# A minibinder across the strand edge and helices of RelE

The binder covers an exposed strand near the target's N-terminus, the helical surface beside it, and a nonpolar patch bordered by an acidic loop. The target is the addiction module toxin RelE from unclassified Nitrosopumilales, and the binder has 66 residues. Every structure and binding outcome here is predicted by computation, and none is measured.

Target sequence: MRIPVNGTPEFAELYQSLSKNDKLYKELDALLEALAENPQLGDLISFEKIPRSLEKKYPDLDNLLRAEVNRNWRLLYTLVGWPENKTVYVLMAMPHKEYDQLFGY

Starting binder: DNYNDRPQAVFVPLDGRSEFVLVGTEKKDGKIEFESEEDKKLYEIYEKYFDDKEKLEKAVEEFLSQ

Predicted complex (target, then binder):
Amino acid sequence: MRIPVNGTPEFAELYQSLSKNDKLYKELDALLEALAENPQLGDLISFEKIPRSLEKKYPDLDNLLRAEVNRNWRLLYTLVGWPENKTVYVLMAMPHKEYDQLFGY
Amino acid sequence: DNYNDRPQAVFVPLDGRSEFVLVGTEKKDGKIEFESEEDKKLYEIYEKYFDDKEKLEKAVEEFLSQ
């Protein structure tokens, strides 16, 4: 069963900025389709590993998951209505170097 | 709760075209501010056929071909 996909304004801005012929756009689309059909596809990030800056930007997250768009890009999302998984809520997507800096790797 | 306090971009999948279309923004009260009348109609089709992927794909394609 497929579930709705919503996004933050910043994710929507990124997605809309990409050309539909861009490889990144096609890879994001494929990942969003996969998440809509398999919401728990990503890796759950334990609460103690969530950066304070991310908690400040998105307070009161019940869960945070990471998925790979490709080798170079990561996507962060949360599942609304856990455990029923009512909506995939995409928070942001970024190059892996920015992801590593955000999480302190 | 905090997700309901932030505007949320609402996407509708176009399965036969490999894209998600931004149709509007969901506000705190759950109401959606649509980008256009066409986007509103697309969302209504998605909502009506949400549980039936085959019917959704047919209805979306008919709508887009007008």

Each trial makes substitutions in the binder and compares the variant with the reference, the best design up to that point.

## The N-terminal loop and second strand

Trial 1. Relative to the starting design, Tyr3Leu with Asp15Glu makes a poorer predicted binder. The binder's loop residue Tyr3 rests on target Leu61, Thr78 and Tyr89, and leucine trades Thr78 for Leu91. Glu15 keeps the aspartate's salt bridge to target Arg2, while binder Phe50 leaves target Ile3 and Pro4. A ring may fill the position 3 patch better, though either substitution could be responsible.

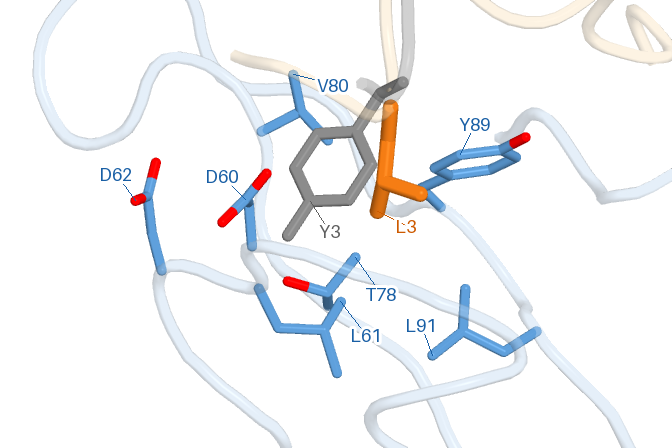
Tyr3Leu near target Leu61, Thr78 and Tyr89, with the old side chain gray, the new one orange and target residues blue. Dashes in these pictures mark polar contacts in a single prediction; the text follows the consensus of the predictions, so the two can differ.

Trial 2. Here Tyr3Phe and Phe20Tyr are examined, and predicted binding is enhanced. Binder Phe3 keeps the tyrosine's partners and adds target Tyr58, Asp60 and Leu91, with a backbone hydrogen bond to Asp60. On the second strand, Tyr20 lies against target Val5, Tyr15, Leu32 and Glu33, as phenylalanine did. The wider contact suggests that a ring without a hydroxyl suits position 3, but neither change is isolated. Both enter the reference.

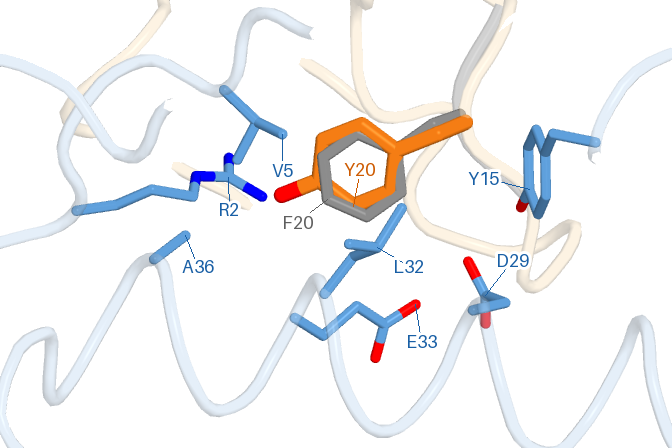
Phe20Tyr among target Val5, Tyr15, Leu32 and Glu33.

Trial 3. With Tyr20Trp, the binder is expected to hold the target less firmly. Tryptophan reaches target Ala36 and makes a backbone hydrogen bond to Asp29, but gives up both packing and hydrogen bonding with target Tyr15. The double ring probably fits this helical site less well than a single ring.

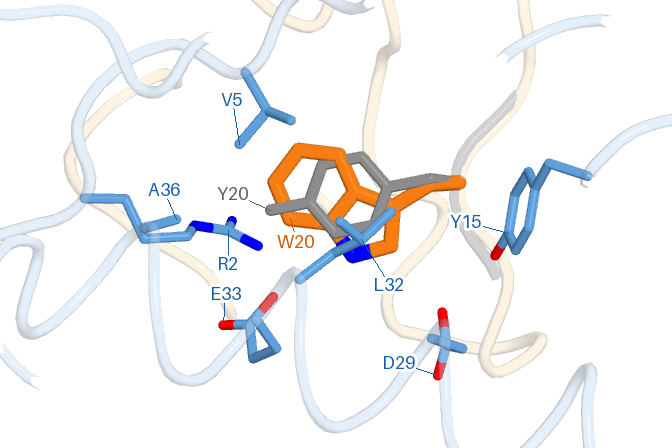
Tyr20Trp with target Tyr15, Asp29, Leu32 and Ala36.

## The first strand and nearby positions

Trial 4. The Ala9Leu, Pro13Ala variant is predicted to be much the weaker binder. In the reference, binder Ala9 pairs backbone to backbone with target Gly7 and nestles against it, while Pro13 touches target Arg2. The variant has no reliable pose. Extra bulk at the strand junction or loss of proline's rigidity could be at fault.

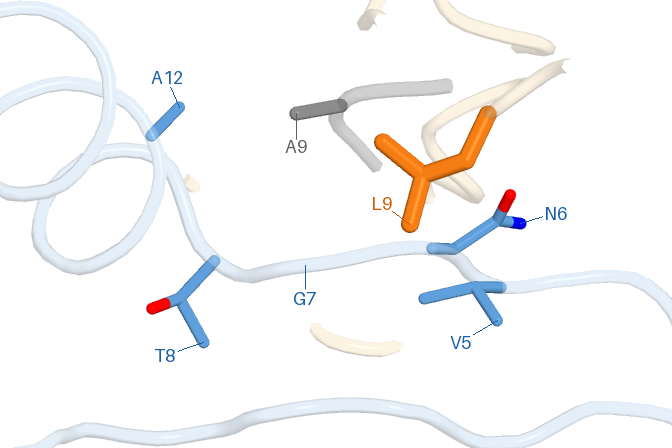
Ala9Leu laid onto the reference pose, beside target Asn6, Gly7 and Thr8.

Trial 5. For Arg6Asn with Tyr20Phe, the computed verdict is a severely impaired binder. The binder's loop residue Arg6 lies on target Tyr58 and forms a salt bridge with Asp60, which neutral asparagine cannot make. Phenylalanine removes the hydroxyl at position 20, although the starting design docks without it. The variant's placement is too uncertain to show which loss matters.

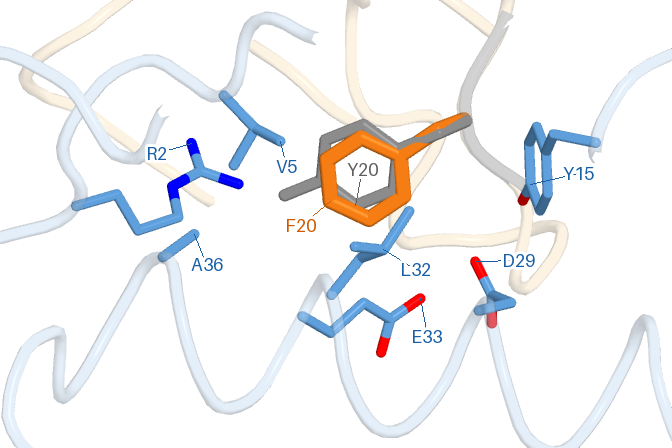
Tyr20Phe near target Val5, Tyr15, Leu32 and Glu33.

Trial 6. With Gln8Lys and Val10Asp, predicted affinity falls far below the reference. Binder Gln8 hydrogen bonds to target Asn6 and rests on Tyr89, whereas Val10 only grazes target Val5 and Asn6. No dependable complex emerges. Two new charges beside the paired backbones may be costly, and aspartate is a much poorer strand former than valine.

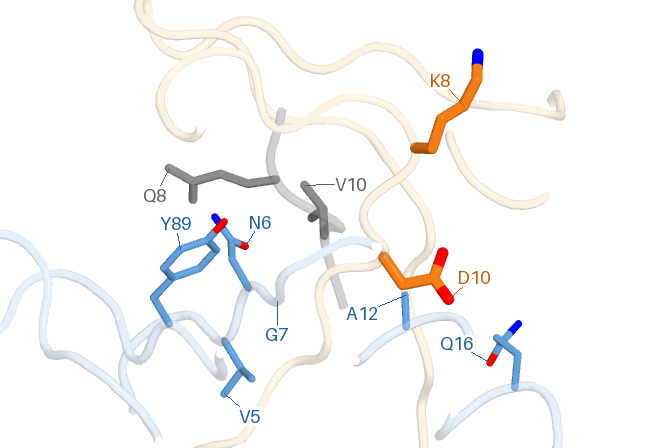
Gln8Lys and Val10Asp laid onto the reference pose, near target Val5, Asn6 and Tyr89.

## The edges of the interface

Trial 7. Asp1Asn with Leu22Val makes a better predicted binder than the reference. Binder Asp1 touches target Val80 and forms a salt bridge with Lys86, while asparagine instead hydrogen bonds to target Asp62 and Thr78. A neutral amide plausibly approaches this acidic loop more easily. On the second strand, Val22 keeps target Gln16 and adds Ala12, and binder Phe11 gains target Val5 and Leu32. Both substitutions are carried forward, their separate contributions unknown.

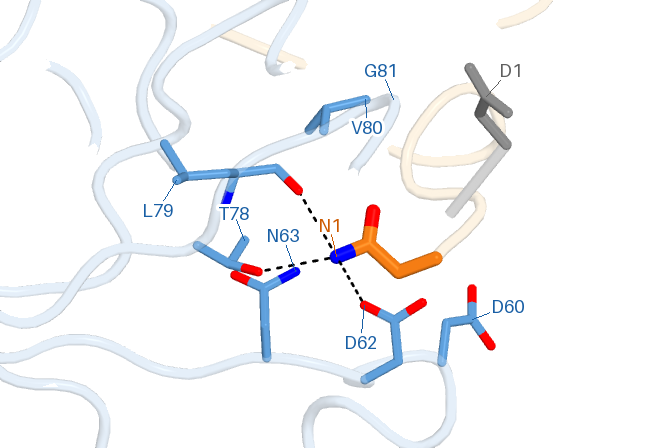
Asp1Asn with the old binder laid onto the new pose, near target Asp62, Thr78 and Val80.

Trial 8. Here Phe50Met is examined, and modelled binding is enhanced. The phenylalanine, in a binder loop, sits on target Ile3 and Pro4. Methionine gives up that packing and makes a backbone hydrogen bond to target Arg2. Its flexible side chain may let the loop settle better against the target's N-terminus. Met50 joins the reference.

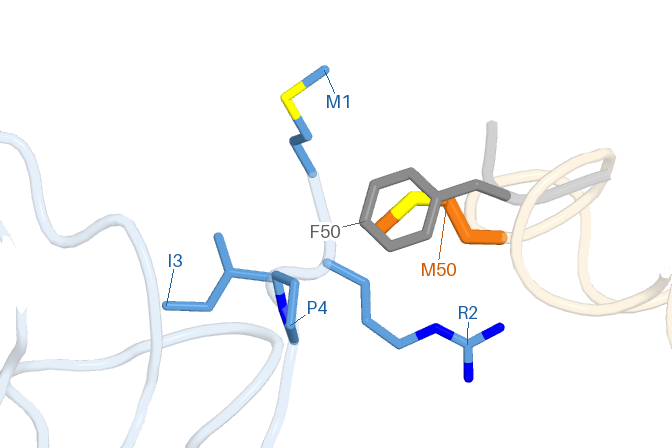
Phe50Met beside target Met1, Arg2, Ile3 and Pro4.

## Around the loop between the strands

Trial 9. With Arg17Tyr and Tyr20Trp, the binder is predicted to hold the target far less firmly. Neither side chain at loop position 17 makes a lasting contact. Binder Tyr20 by now has hydrogen bonds to target Tyr15, Tyr25, Asp29 and Glu33. Tryptophan keeps only the one to Tyr15, despite packing more widely. Given trial 3, tryptophan is the likelier cause, perhaps because added bulk cannot replace those polar contacts.

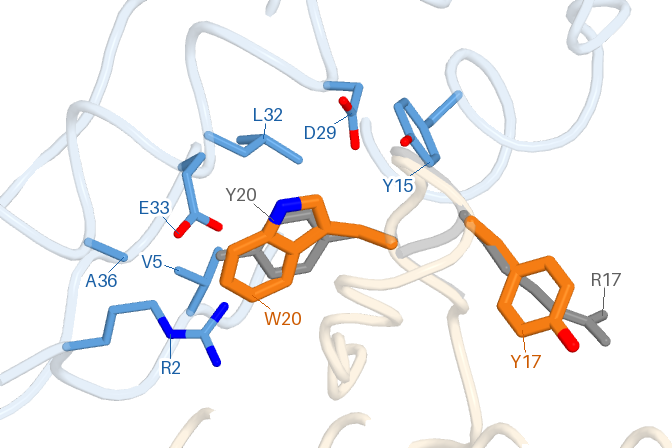
Tyr20Trp and Arg17Tyr with target Arg2, Tyr15, Asp29 and Glu33.

Trial 10. The Ser18Thr, Tyr20Arg variant is modelled as the weaker binder by a wide margin. The binder's loop residue Ser18 merely brushes target Tyr25 and Asp29, while Tyr20 is extensively engaged. The variant finds no convincing placement. Arginine might seem suited to the nearby acids, but it probably replaces a ring poorly against target Val5, Tyr15 and Leu32. Threonine may also contribute.

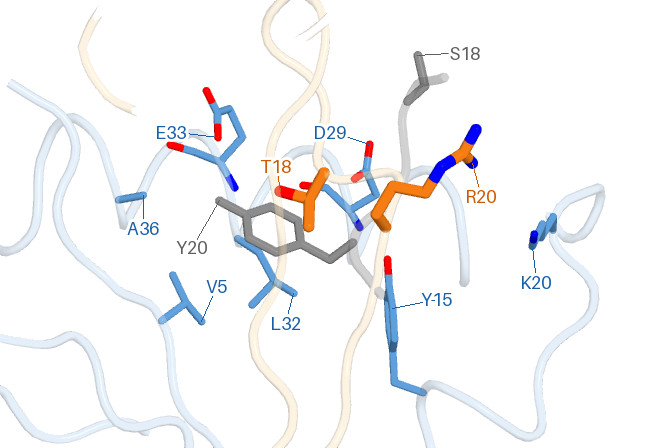
Tyr20Arg and Ser18Thr laid onto the reference pose, near target Tyr15, Asp29, Leu32 and Glu33.

Trial 11. For Ala9Leu with Ser18Met, the predicted verdict is a greatly impaired binder. Both enlarge small binder residues, one paired with target Gly7 and the other close to target Tyr25 and Asp29. The new contacts cannot be read with confidence. Leu9 is shared with trial 4, which casts suspicion on it without isolating it.

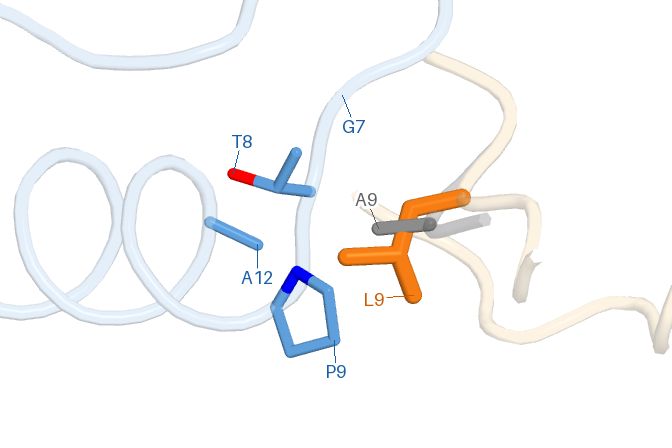
Ala9Leu near target Gly7, Thr8, Pro9 and Ala12.

## The flanking loops and their neighbors

Trial 12. With Asn2Lys and Tyr46Ile, computed affinity drops sharply. Binder Lys2 turns a glancing contact with target Asp60 into a salt bridge, but neighboring Asn1 loses its hydrogen bond to target Thr78 and its backbone bond to Asp62. In the binder's first helix, Ile46 loses the tyrosine's light touch on target Ile3 and Pro4. The new charge pair apparently cannot offset a displaced terminus or the missing ring.

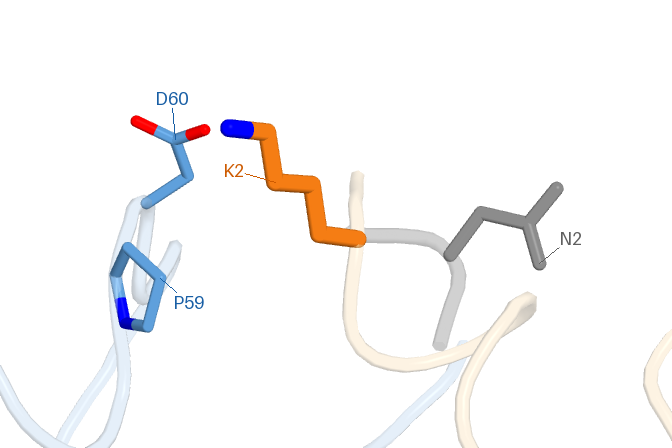
Asn2Lys with the old binder laid onto the new pose, beside target Pro59 and Asp60.

Trial 13. Relative to the reference, Pro7Glu with Arg17Tyr makes a better predicted binder. Loop residue Glu7, like proline, only skims target Pro9 and Tyr89. Tyr17 now rests on target Arg2 and Glu33, where arginine had no stable partner. Binder Tyr20 gains a hydrogen bond to target Arg2, and Asn1 pairs with the backbone of target Gly81. Replacing a positive charge near Arg2 with a ring may help, as may freeing the loop from proline. Both enter the reference, and the result strengthens the case against tryptophan in trial 9.

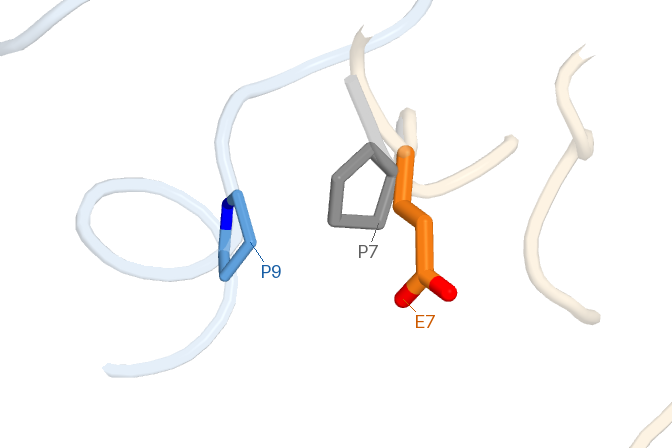
Pro7Glu beside target Pro9.

Trial 14. Here Ala9Leu and Tyr20Phe are examined, and predicted binding is greatly diminished. Binder Leu9 keeps the backbone bond to target Gly7 and touches Pro9 and Ala12, so leucine can be accommodated. Phe20 retains the ring's packing but loses hydrogen bonds to target Arg2 and Asp29, and binder Phe11 leaves target Leu32. A shifted strand and the missing hydroxyl are both plausible causes.

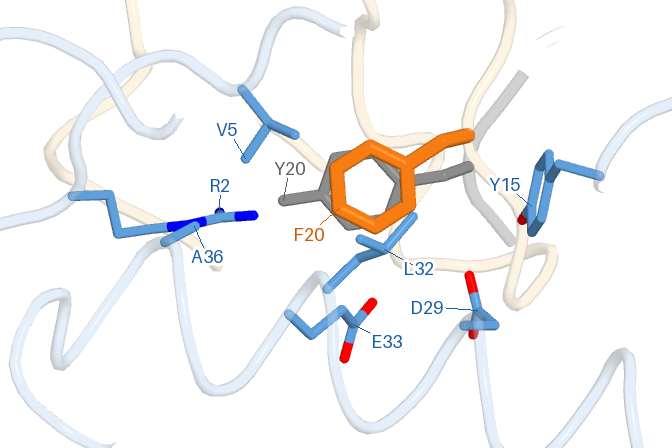
Tyr20Phe with target Arg2, Tyr15, Asp29 and Leu32.

Trial 15. With Arg6Gln, the binder is expected to hold the target about as firmly. Arginine contacts target Tyr58, Asp60 and the backbone of Lys57, and glutamine exchanges all of these for a hydrogen bond to target Tyr89. The salt bridge therefore looks dispensable, and its loss alone is unlikely to explain trial 5. The reference keeps Arg6.

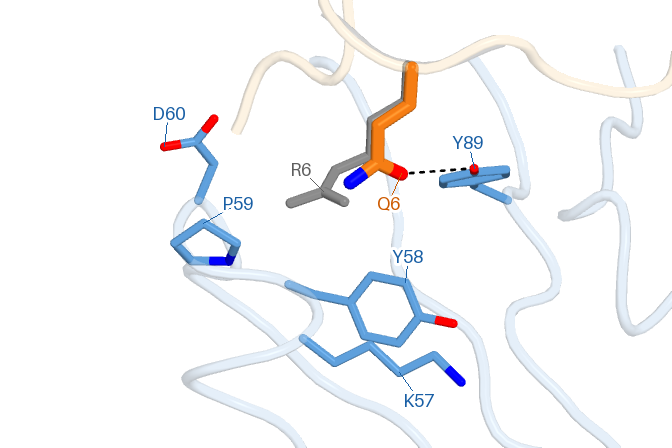
Arg6Gln among target Lys57, Tyr58, Asp60 and Tyr89.

Trial 16. The Tyr17Trp variant is predicted to be neither appreciably stronger nor weaker. Tryptophan covers the same target residues, Arg2 and Glu33, although binder Tyr20 and Tyr46 lose their hydrogen bonds to Arg2. This loop position seems to have room for either ring. Tyr17 stays.

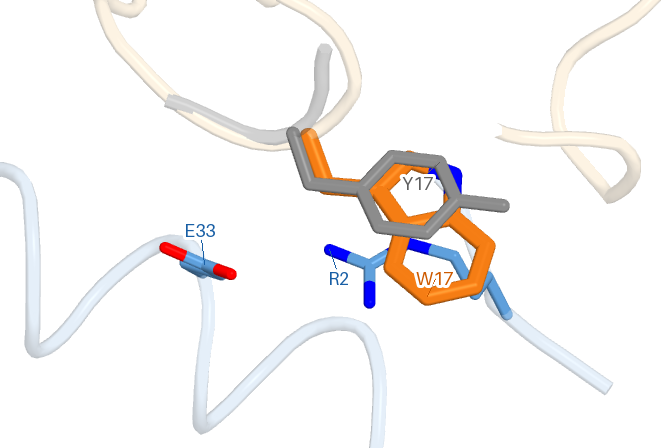
Tyr17Trp against target Arg2 and Glu33.

## The assembled interface

The best design is the reference from trial 13, carrying Asp1Asn, Tyr3Phe, Pro7Glu, Arg17Tyr, Phe20Tyr, Leu22Val and Phe50Met. It has a confidently modelled interface and is predicted to bind far better than the starting design.

Final binder: NNFNDREQAVFVPLDGYSEYVVVGTEKKDGKIEFESEEDKKLYEIYEKYMDDKEKLEKAVEEFLSQ

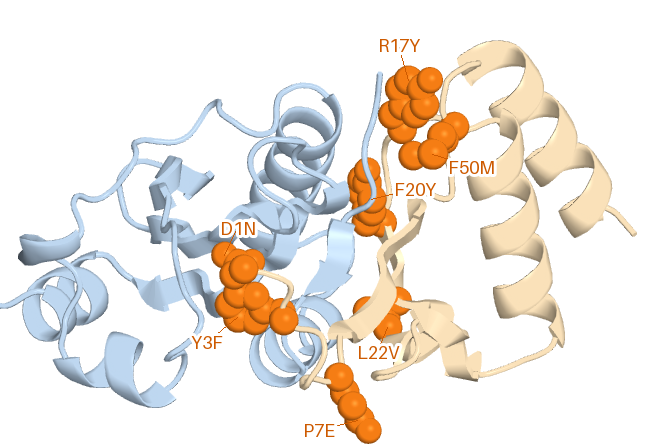
The final complex, with the target pale blue, the binder pale orange and side chains that differ from the start as orange spheres.

The predictions favor a binder that pairs its strand with the target's exposed edge, through Ala9 to target Gly7 and Phe11 to target Val5. Binder Gln8 adds a hydrogen bond to target Asn6, while the Phe11 ring covers target Phe11, Ala12, Tyr15 and Leu32.

Aromatic residues flank this pairing. Phenylalanine at binder position 3 suits the patch around target Leu61 and Tyr89. Tyrosine at position 20 combines packing on target Val5, Tyr15 and Leu32 with hydrogen bonds to nearby polar residues. At the edges, the models favor a neutral amide at position 1, flexible methionine at 50 and either tyrosine or tryptophan at 17, with valine at 22 against target Gln16. Position 6 accepts arginine or glutamine.

Tryptophan at position 20 is the clearest thing to avoid. Leucine at 3 or 9, arginine or a return to phenylalanine at 20, and charges at 8 and 10 also accompany weaker predicted binding, though only in paired substitutions. Extra contacts or a new salt bridge do not ensure a better prediction, so changes should preserve the strand pairing and the fit of the rings around it.